Reading the interface between a minibinder and a cupin

Target, a cupin from Gemmatimonas aurantiaca: MKVIDVVQAPEGGEDKETKLLFDGPGRKLTLLTLRHGTALAEHASPDPVIIECVAGIGTLFTRGEGIPLVVGRRVVLEAGEPHGITAGHLLAIVLTRCTSVAHSPVHSHGGSQ

Starting binder, a 72-residue minibinder: NSPEEVLRELRKELKKMYKEAGGKDNFIAKLILKYKGADYSQIKWLARQAGVKLSKKEFERIKKKVEEALNQ

A model of the two together, with the target as the first chain:
Amino acid sequence: MKVIDVVQAPEGGEDKETKLLFDGPGRKLTLLTLRHGTALAEHASPDPVIIECVAGIGTLFTRGEGIPLVVGRRVVLEAGEPHGITAGHLLAIVLTRCTSVAHSPVHSHGGSQ
Amino acid sequence: NSPEEVLRELRKELKKMYKEAGGKDNFIAKLILKYKGADYSQIKWLARQAGVKLSKKEFERIKKKVEEALNQ
Repeated sequence: MKVIDVVQAPEGGEDKETKLLFDGPGRKLTLLTLRHGTALAEHASPDPVIIECVAGIGTLFTRGEGIPLVVGRRVVLEAGEPHGITAGHLLAIVLTRCTSVAHSPVHSHGGSQ
Repeated sequence: NSPEEVLRELRKELKKMYKEAGGKDNFIAKLILKYKGADYSQIKWLARQAGVKLSKKEFERIKKKVEEALNQ
């Protein structure tokens, strides 16, 4: 079990900060902090993504629509779903990337899994 | 703050920026400078909240001018 606390970002940080919160089988959690109107251009992840706003205000863009991001709002995106983000003065989000769990066959020609 | 209130306040801010910019090209340039790293799709949507239509051709022309001004 891992317990992760997201502490409010300090004033005066960089306009774009990325902090790895957790990386394990099936999921990767990243804290992304954007300041002073910083934006991320629209892109698509090969994996499903959950975006949770944990501080500040911003806008999520997908398929030509803008959706406000406020504290407590979660957005669930399918693999390949394009999305972009703009921040207000501050936006902090937790990105959960839902990755495939890799299975490596045992090096044995007689076995199956 | 509800998502509806946030969107309403954003629209108010964008309409004020448009009114103060003194023209469409100036308004779009201000959006590009304010929303660092935003693409055409994002700037188009933001402009629309202020009642301003923006083509990709217009965006690319204005973006080029903004980038040139920043490099001087």

The site spans strands and loops of the target. From the binder's first helix, P3 and V6 rest on a patch formed by target I57, P68, V70 and R73. A binder loop runs alongside target A39 to E42, and the third helix sets Q42, W45 and L46 around target F61.

All structures and outcomes here come from computation, and none from experiment. Each variant is built on and compared with the working design, which changes only when a variant improves on it.

What does L10V do in the first helix? It is predicted to diminish binding sharply. Binder L10 only grazes target T59, and the shorter valine has no lasting contact. So small a loss hardly explains the result, though leucine may also support the binder's own fold.

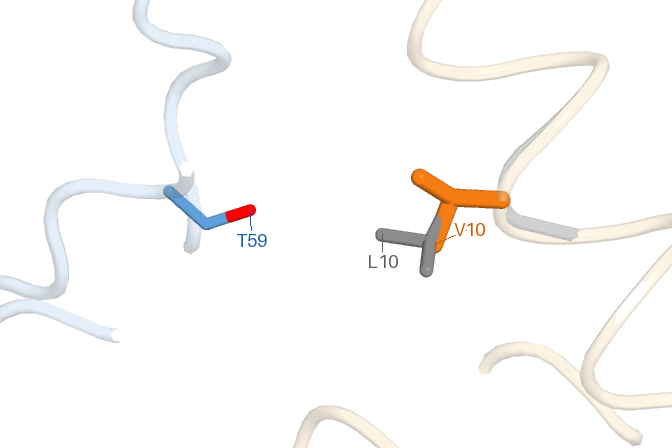
L10V beside target T59, with the old side chain gray, the new one orange and target residues blue. Only one of the repeated predictions is pictured each time, with dashes for its possible hydrogen bonds; the description keeps to bonds found in a majority of the models.

How does V6I+Q42L+L46I fare? This variant is predicted to bind far more weakly, and its placement on the target is uncertain. Binder V6 had touched target I57, P68 and V70, while Q42 and L46 met target F61. Leucine cannot reproduce the side-chain hydrogen bonds from Q42 to the backbone of target L40 and I85, but any of the edits could be responsible.

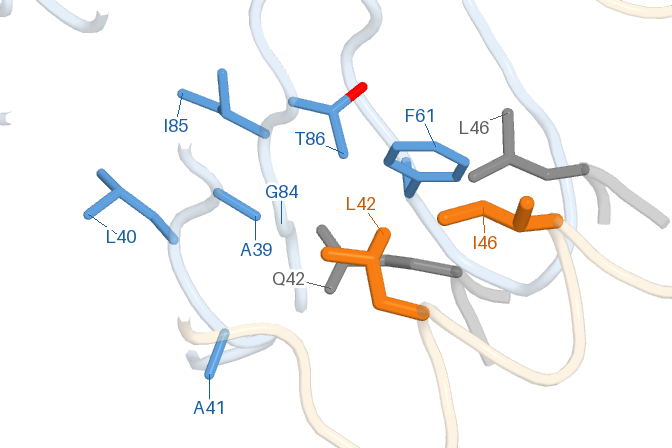
Q42L and L46I near target L40, F61 and I85.

What about L7I+D39N+W45F? Together they are predicted to diminish binding. Binder I7 settles against target P68 and Q42 gains contacts, but N39 loses the hydrogen bond that aspartate made to the backbone of target E42. The smaller ring at binder position 45 keeps target F61, E65 and G66 but no longer reaches T59. These losses may outweigh the gains.

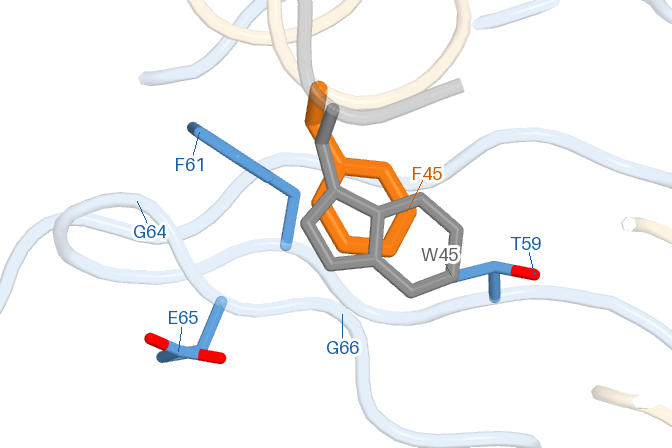
W45F among target T59, F61, E65 and G66.

Does S41R+K44R+L54V change the picture? It is predicted to boost binding and becomes the working design. Binder S41 merely brushed target G64, whereas the long, positive arginine forms a salt bridge with target E42, hydrogen-bonds to the backbone of R63 and lies against R63 and G64. Binder L46 loosens from target F61. Positions 44 and 54 make no lasting target contact, so R41 is the likeliest contributor, though it is not tested alone.

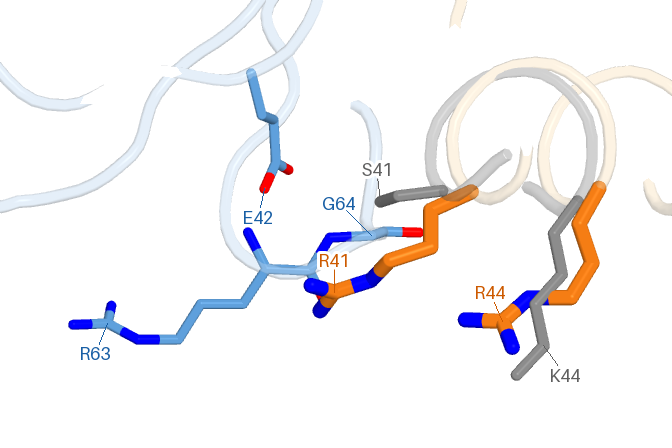
S41R and K44R, with target E42, R63 and G64.

What follows from L46F in the third helix? The variant is predicted to bind more tightly and is carried forward. Leucine only skimmed target F61 and T86, while phenylalanine presses against both, suggesting that its broad ring fills the space better. Binder K36 gains a backbone hydrogen bond to target G37, although binder Y35 leaves target T86 and binder R41 loses its salt bridge.

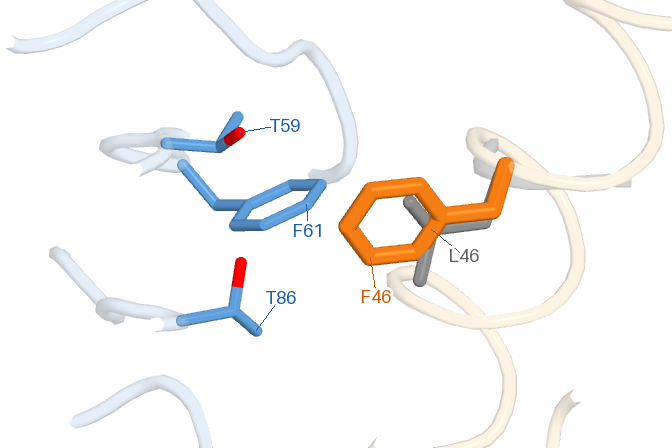
L46F beside target T59, F61 and T86.

Where does R41T+F46L+E67D lead? It leads to weaker predicted binding. The short binder T41 loses the hold on target R63, and L46 touches target F61 but not T86. Binder position 67 has no steady target contact either way. Undoing the favorable phenylalanine edit probably accounts for some of the decline.

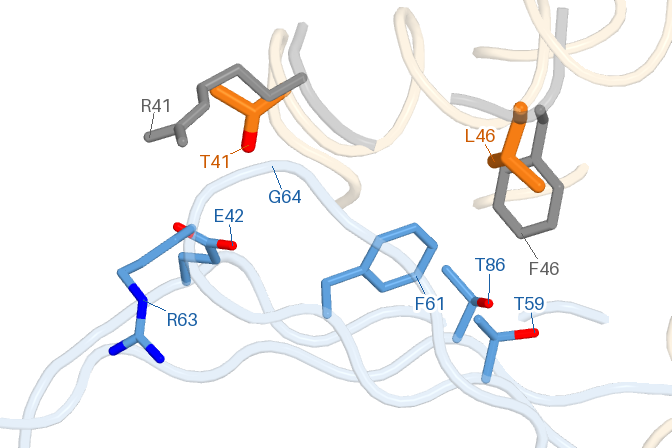
R41T and F46L near target F61, R63, G64 and T86.

What happens with P3M? Predicted binding drops steeply. Binder P3 nestles against target P68, V70 and R73, and methionine keeps only the last two, although binder L7 now meets target P68. The compact proline ring may fit this patch, or steady the start of the helix, better than a flexible chain.

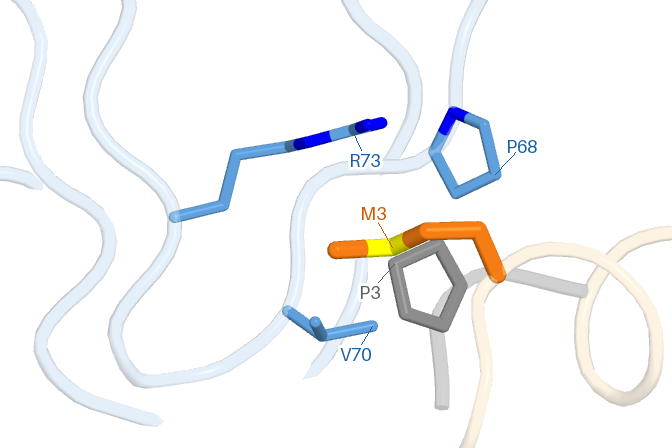
P3M against target P68, V70 and R73.

How about K34M+Y35G+R48K? This set is predicted to diminish binding greatly. Binder position 34 stays at the fringe of the interface, but glycine removes the ring that Y35 laid against target G37. Binder R48, which in the working design forms a salt bridge with target E65, becomes a lysine that scarcely reaches it. Keeping the charge alone does not preserve that pairing here.

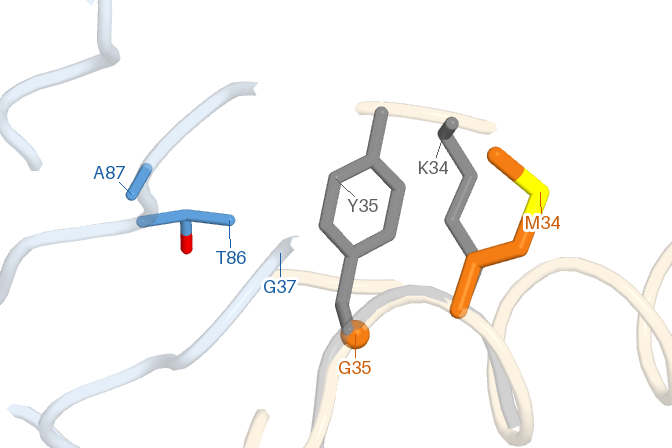
Y35G and K34M near target G37, T86 and A87.

What is the effect of P3D+R41L+W45N? Binding is predicted to be much weaker, with no reliable bound arrangement. The edits replace the proline on the target P68 patch, the arginine reaching target R63 and the tryptophan covering target T59 and F61. With all these anchors altered at once, their shares cannot be separated.

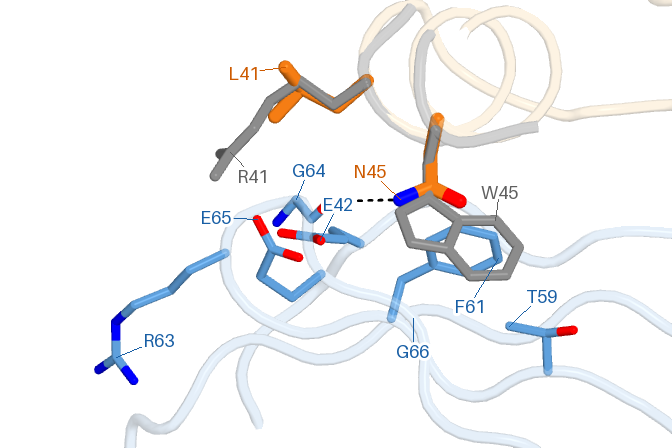
W45N and R41L near target T59, F61, R63 and G64.

And K34R+D39I+R48H? A large loss of binding is predicted. Binder I39 still touches target A41, but its hydrocarbon side chain cannot hydrogen-bond to the backbone of target E42. Binder H48 loses the salt bridge with target E65, while R34 remains peripheral. Binder R41 also trades target R63 and G64 for a salt bridge with E42, so the effects appear to spread beyond the edited positions.

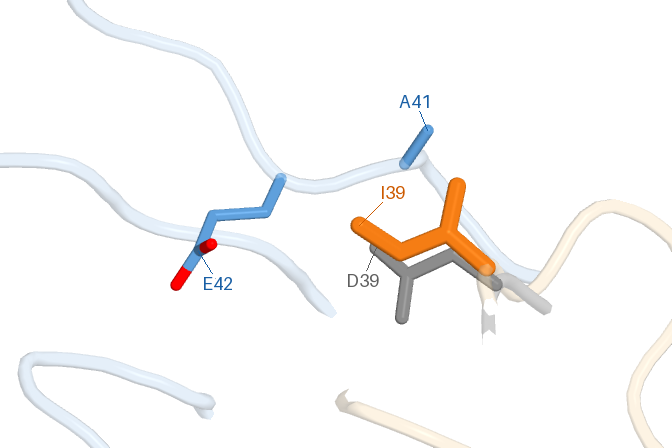
D39I beside target A41 and E42.

What does G37V do to the binder's loop? The variant is predicted to bind much more weakly. Valine adds contact with target A39, but neighboring binder K36 loses its backbone hydrogen bonds to target G37 and A39. Glycine probably permits a loop shape that a branched residue disfavors.

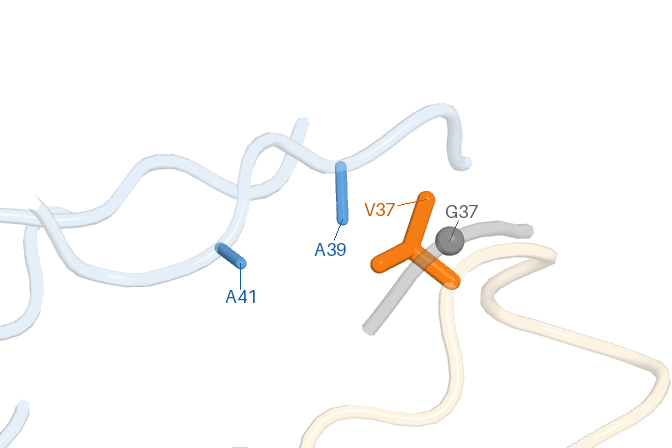
G37V next to target A39 and A41.

How does P3T compare with the working design? It is predicted to diminish binding, though less severely than methionine. Threonine retains target P68 and R73 but loses V70. Each replacement misses part of the patch, which suggests that proline's shape matters.

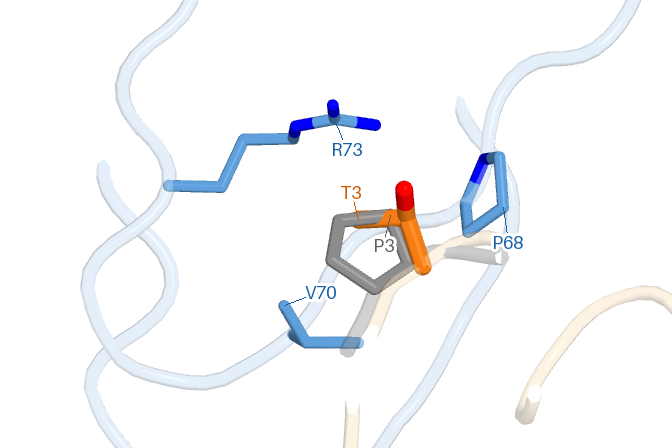
P3T against target P68, V70 and R73.

What comes of Y35H+A38V+Q42Y? Predicted binding falls a long way. Binder H35 hydrogen-bonds to the backbone of target G37, V38 stays marginal, and Y42 adds contacts with target E42 and T86. Yet binder K36 loses both backbone hydrogen bonds, and binder D39 leaves target A41. The new contacts may come at the cost of displacing the loop.

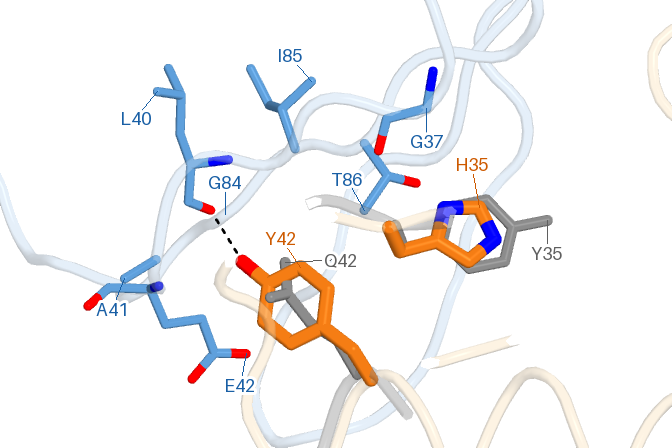
Q42Y and Y35H near target G37, L40, E42 and T86.

What about Y35F+K36E+D39G? The combination is predicted to diminish binding substantially. Binder F35 touches target G37 and T86, but K36E turns the working design's salt bridge with target D15 into a meeting of negative charges and loses the backbone bond to target G37. Binder G39 also gives up the hydrogen bond to target E42. Repulsion and a looser loop are both plausible causes.

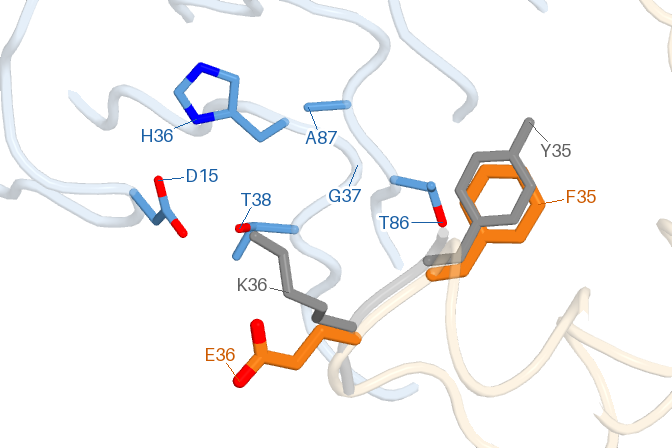
K36E and Y35F near target D15, G37 and T86.

How does Y35H+Q42L+R48H turn out? It is predicted to bind far more weakly. Binder H35 again bonds to the backbone of target G37, while binder K36 loses its own bond there. Binder L42 keeps target F61 but loses the hydrogen bond to L40, and binder H48 lets go of target E65. These lost polar links probably contribute together.

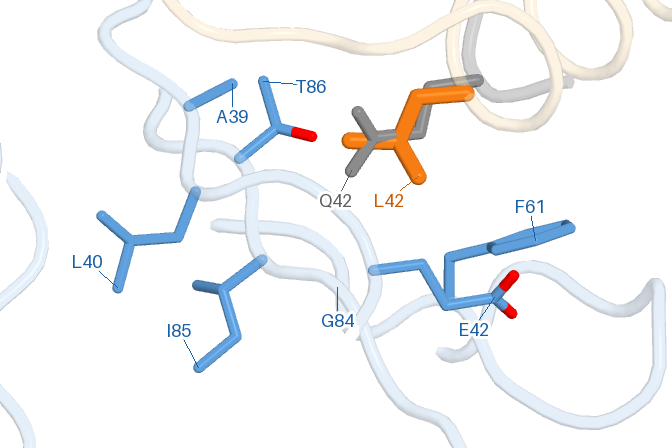
Q42L near target L40, F61 and I85.

What does P3L+R41A+Q42S bring? It brings much weaker predicted binding and no dependable placement on the target. Leucine replaces the proline at target P68, while alanine and serine are probably too short to reach target R63 and L40 as binder R41 and Q42 did. No single edit can be blamed.

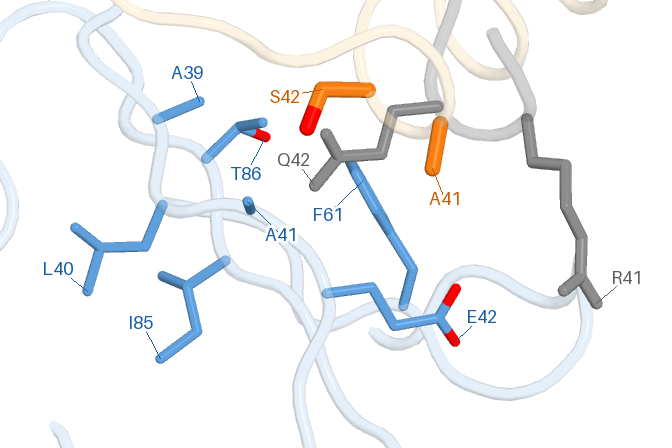
Q42S and R41A near target L40, E42 and F61.

What does D39S do by itself? It is predicted to diminish binding strongly. Serine loses both the contact with target A41 and the hydrogen bond to the backbone of target E42. Binder R41 leaves target R63 and G64 for E42 and F61. Aspartate may therefore help position this part of the binder, a role that asparagine, isoleucine and glycine also seem unable to fill, since each loses the same hydrogen bond.

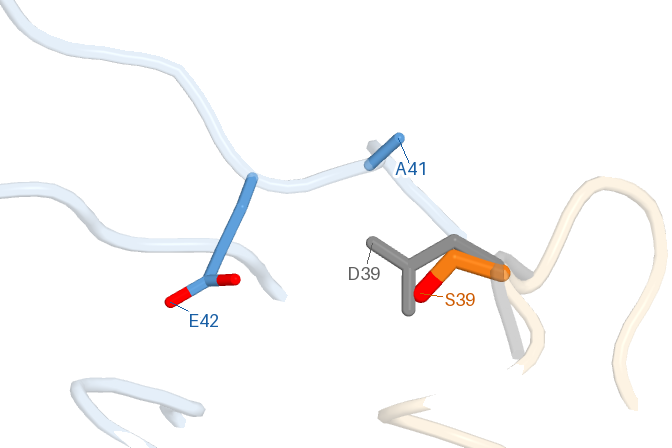
D39S beside target A41 and E42.

The best design overall carries S41R+K44R+L46F+L54V. It is predicted to bind far more tightly than the starting binder, with a confidently modelled interface.

Its sequence is: NSPEEVLRELRKELKKMYKEAGGKDNFIAKLILKYKGADYRQIRWFARQAGVKVSKKEFERIKKKVEEALNQ

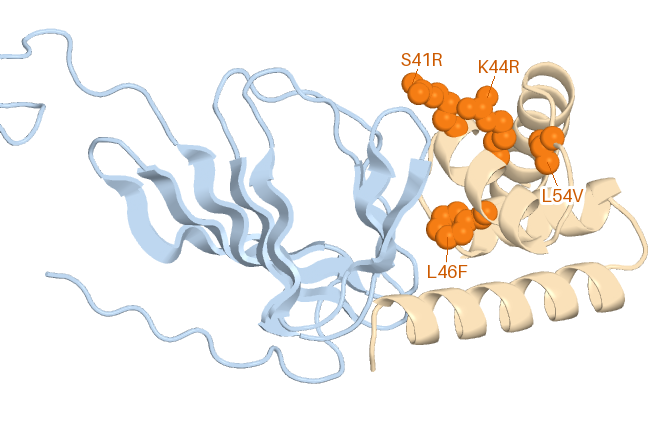
The final complex, with the target pale blue, the binder pale orange and side chains that differ from the start as orange spheres.

Against this target, the predictions favor aromatic cover around target F61, with binder W45 extending to target T59 and binder F46 to target T86. They favor compact nonpolar residues, binder P3 and V6, on the target P68 and V70 patch, with leucine kept at binder position 10. In the binder's loop, they favor G37 and D39, which appear to sustain hydrogen bonds to the target backbone.

Long polar side chains complete the modelled interface: binder R41 and Q42 reach the backbone of target R63 and L40, while positive binder K36 and R48 pair with target D15 and E65. Support for these is less direct, because they change only alongside other edits. The predictions argue against replacing binder P3, adding bulk at binder G37, shrinking the aromatic residues, placing negative charge beside target D15, or gaining contacts at the expense of the loop's hydrogen bonds.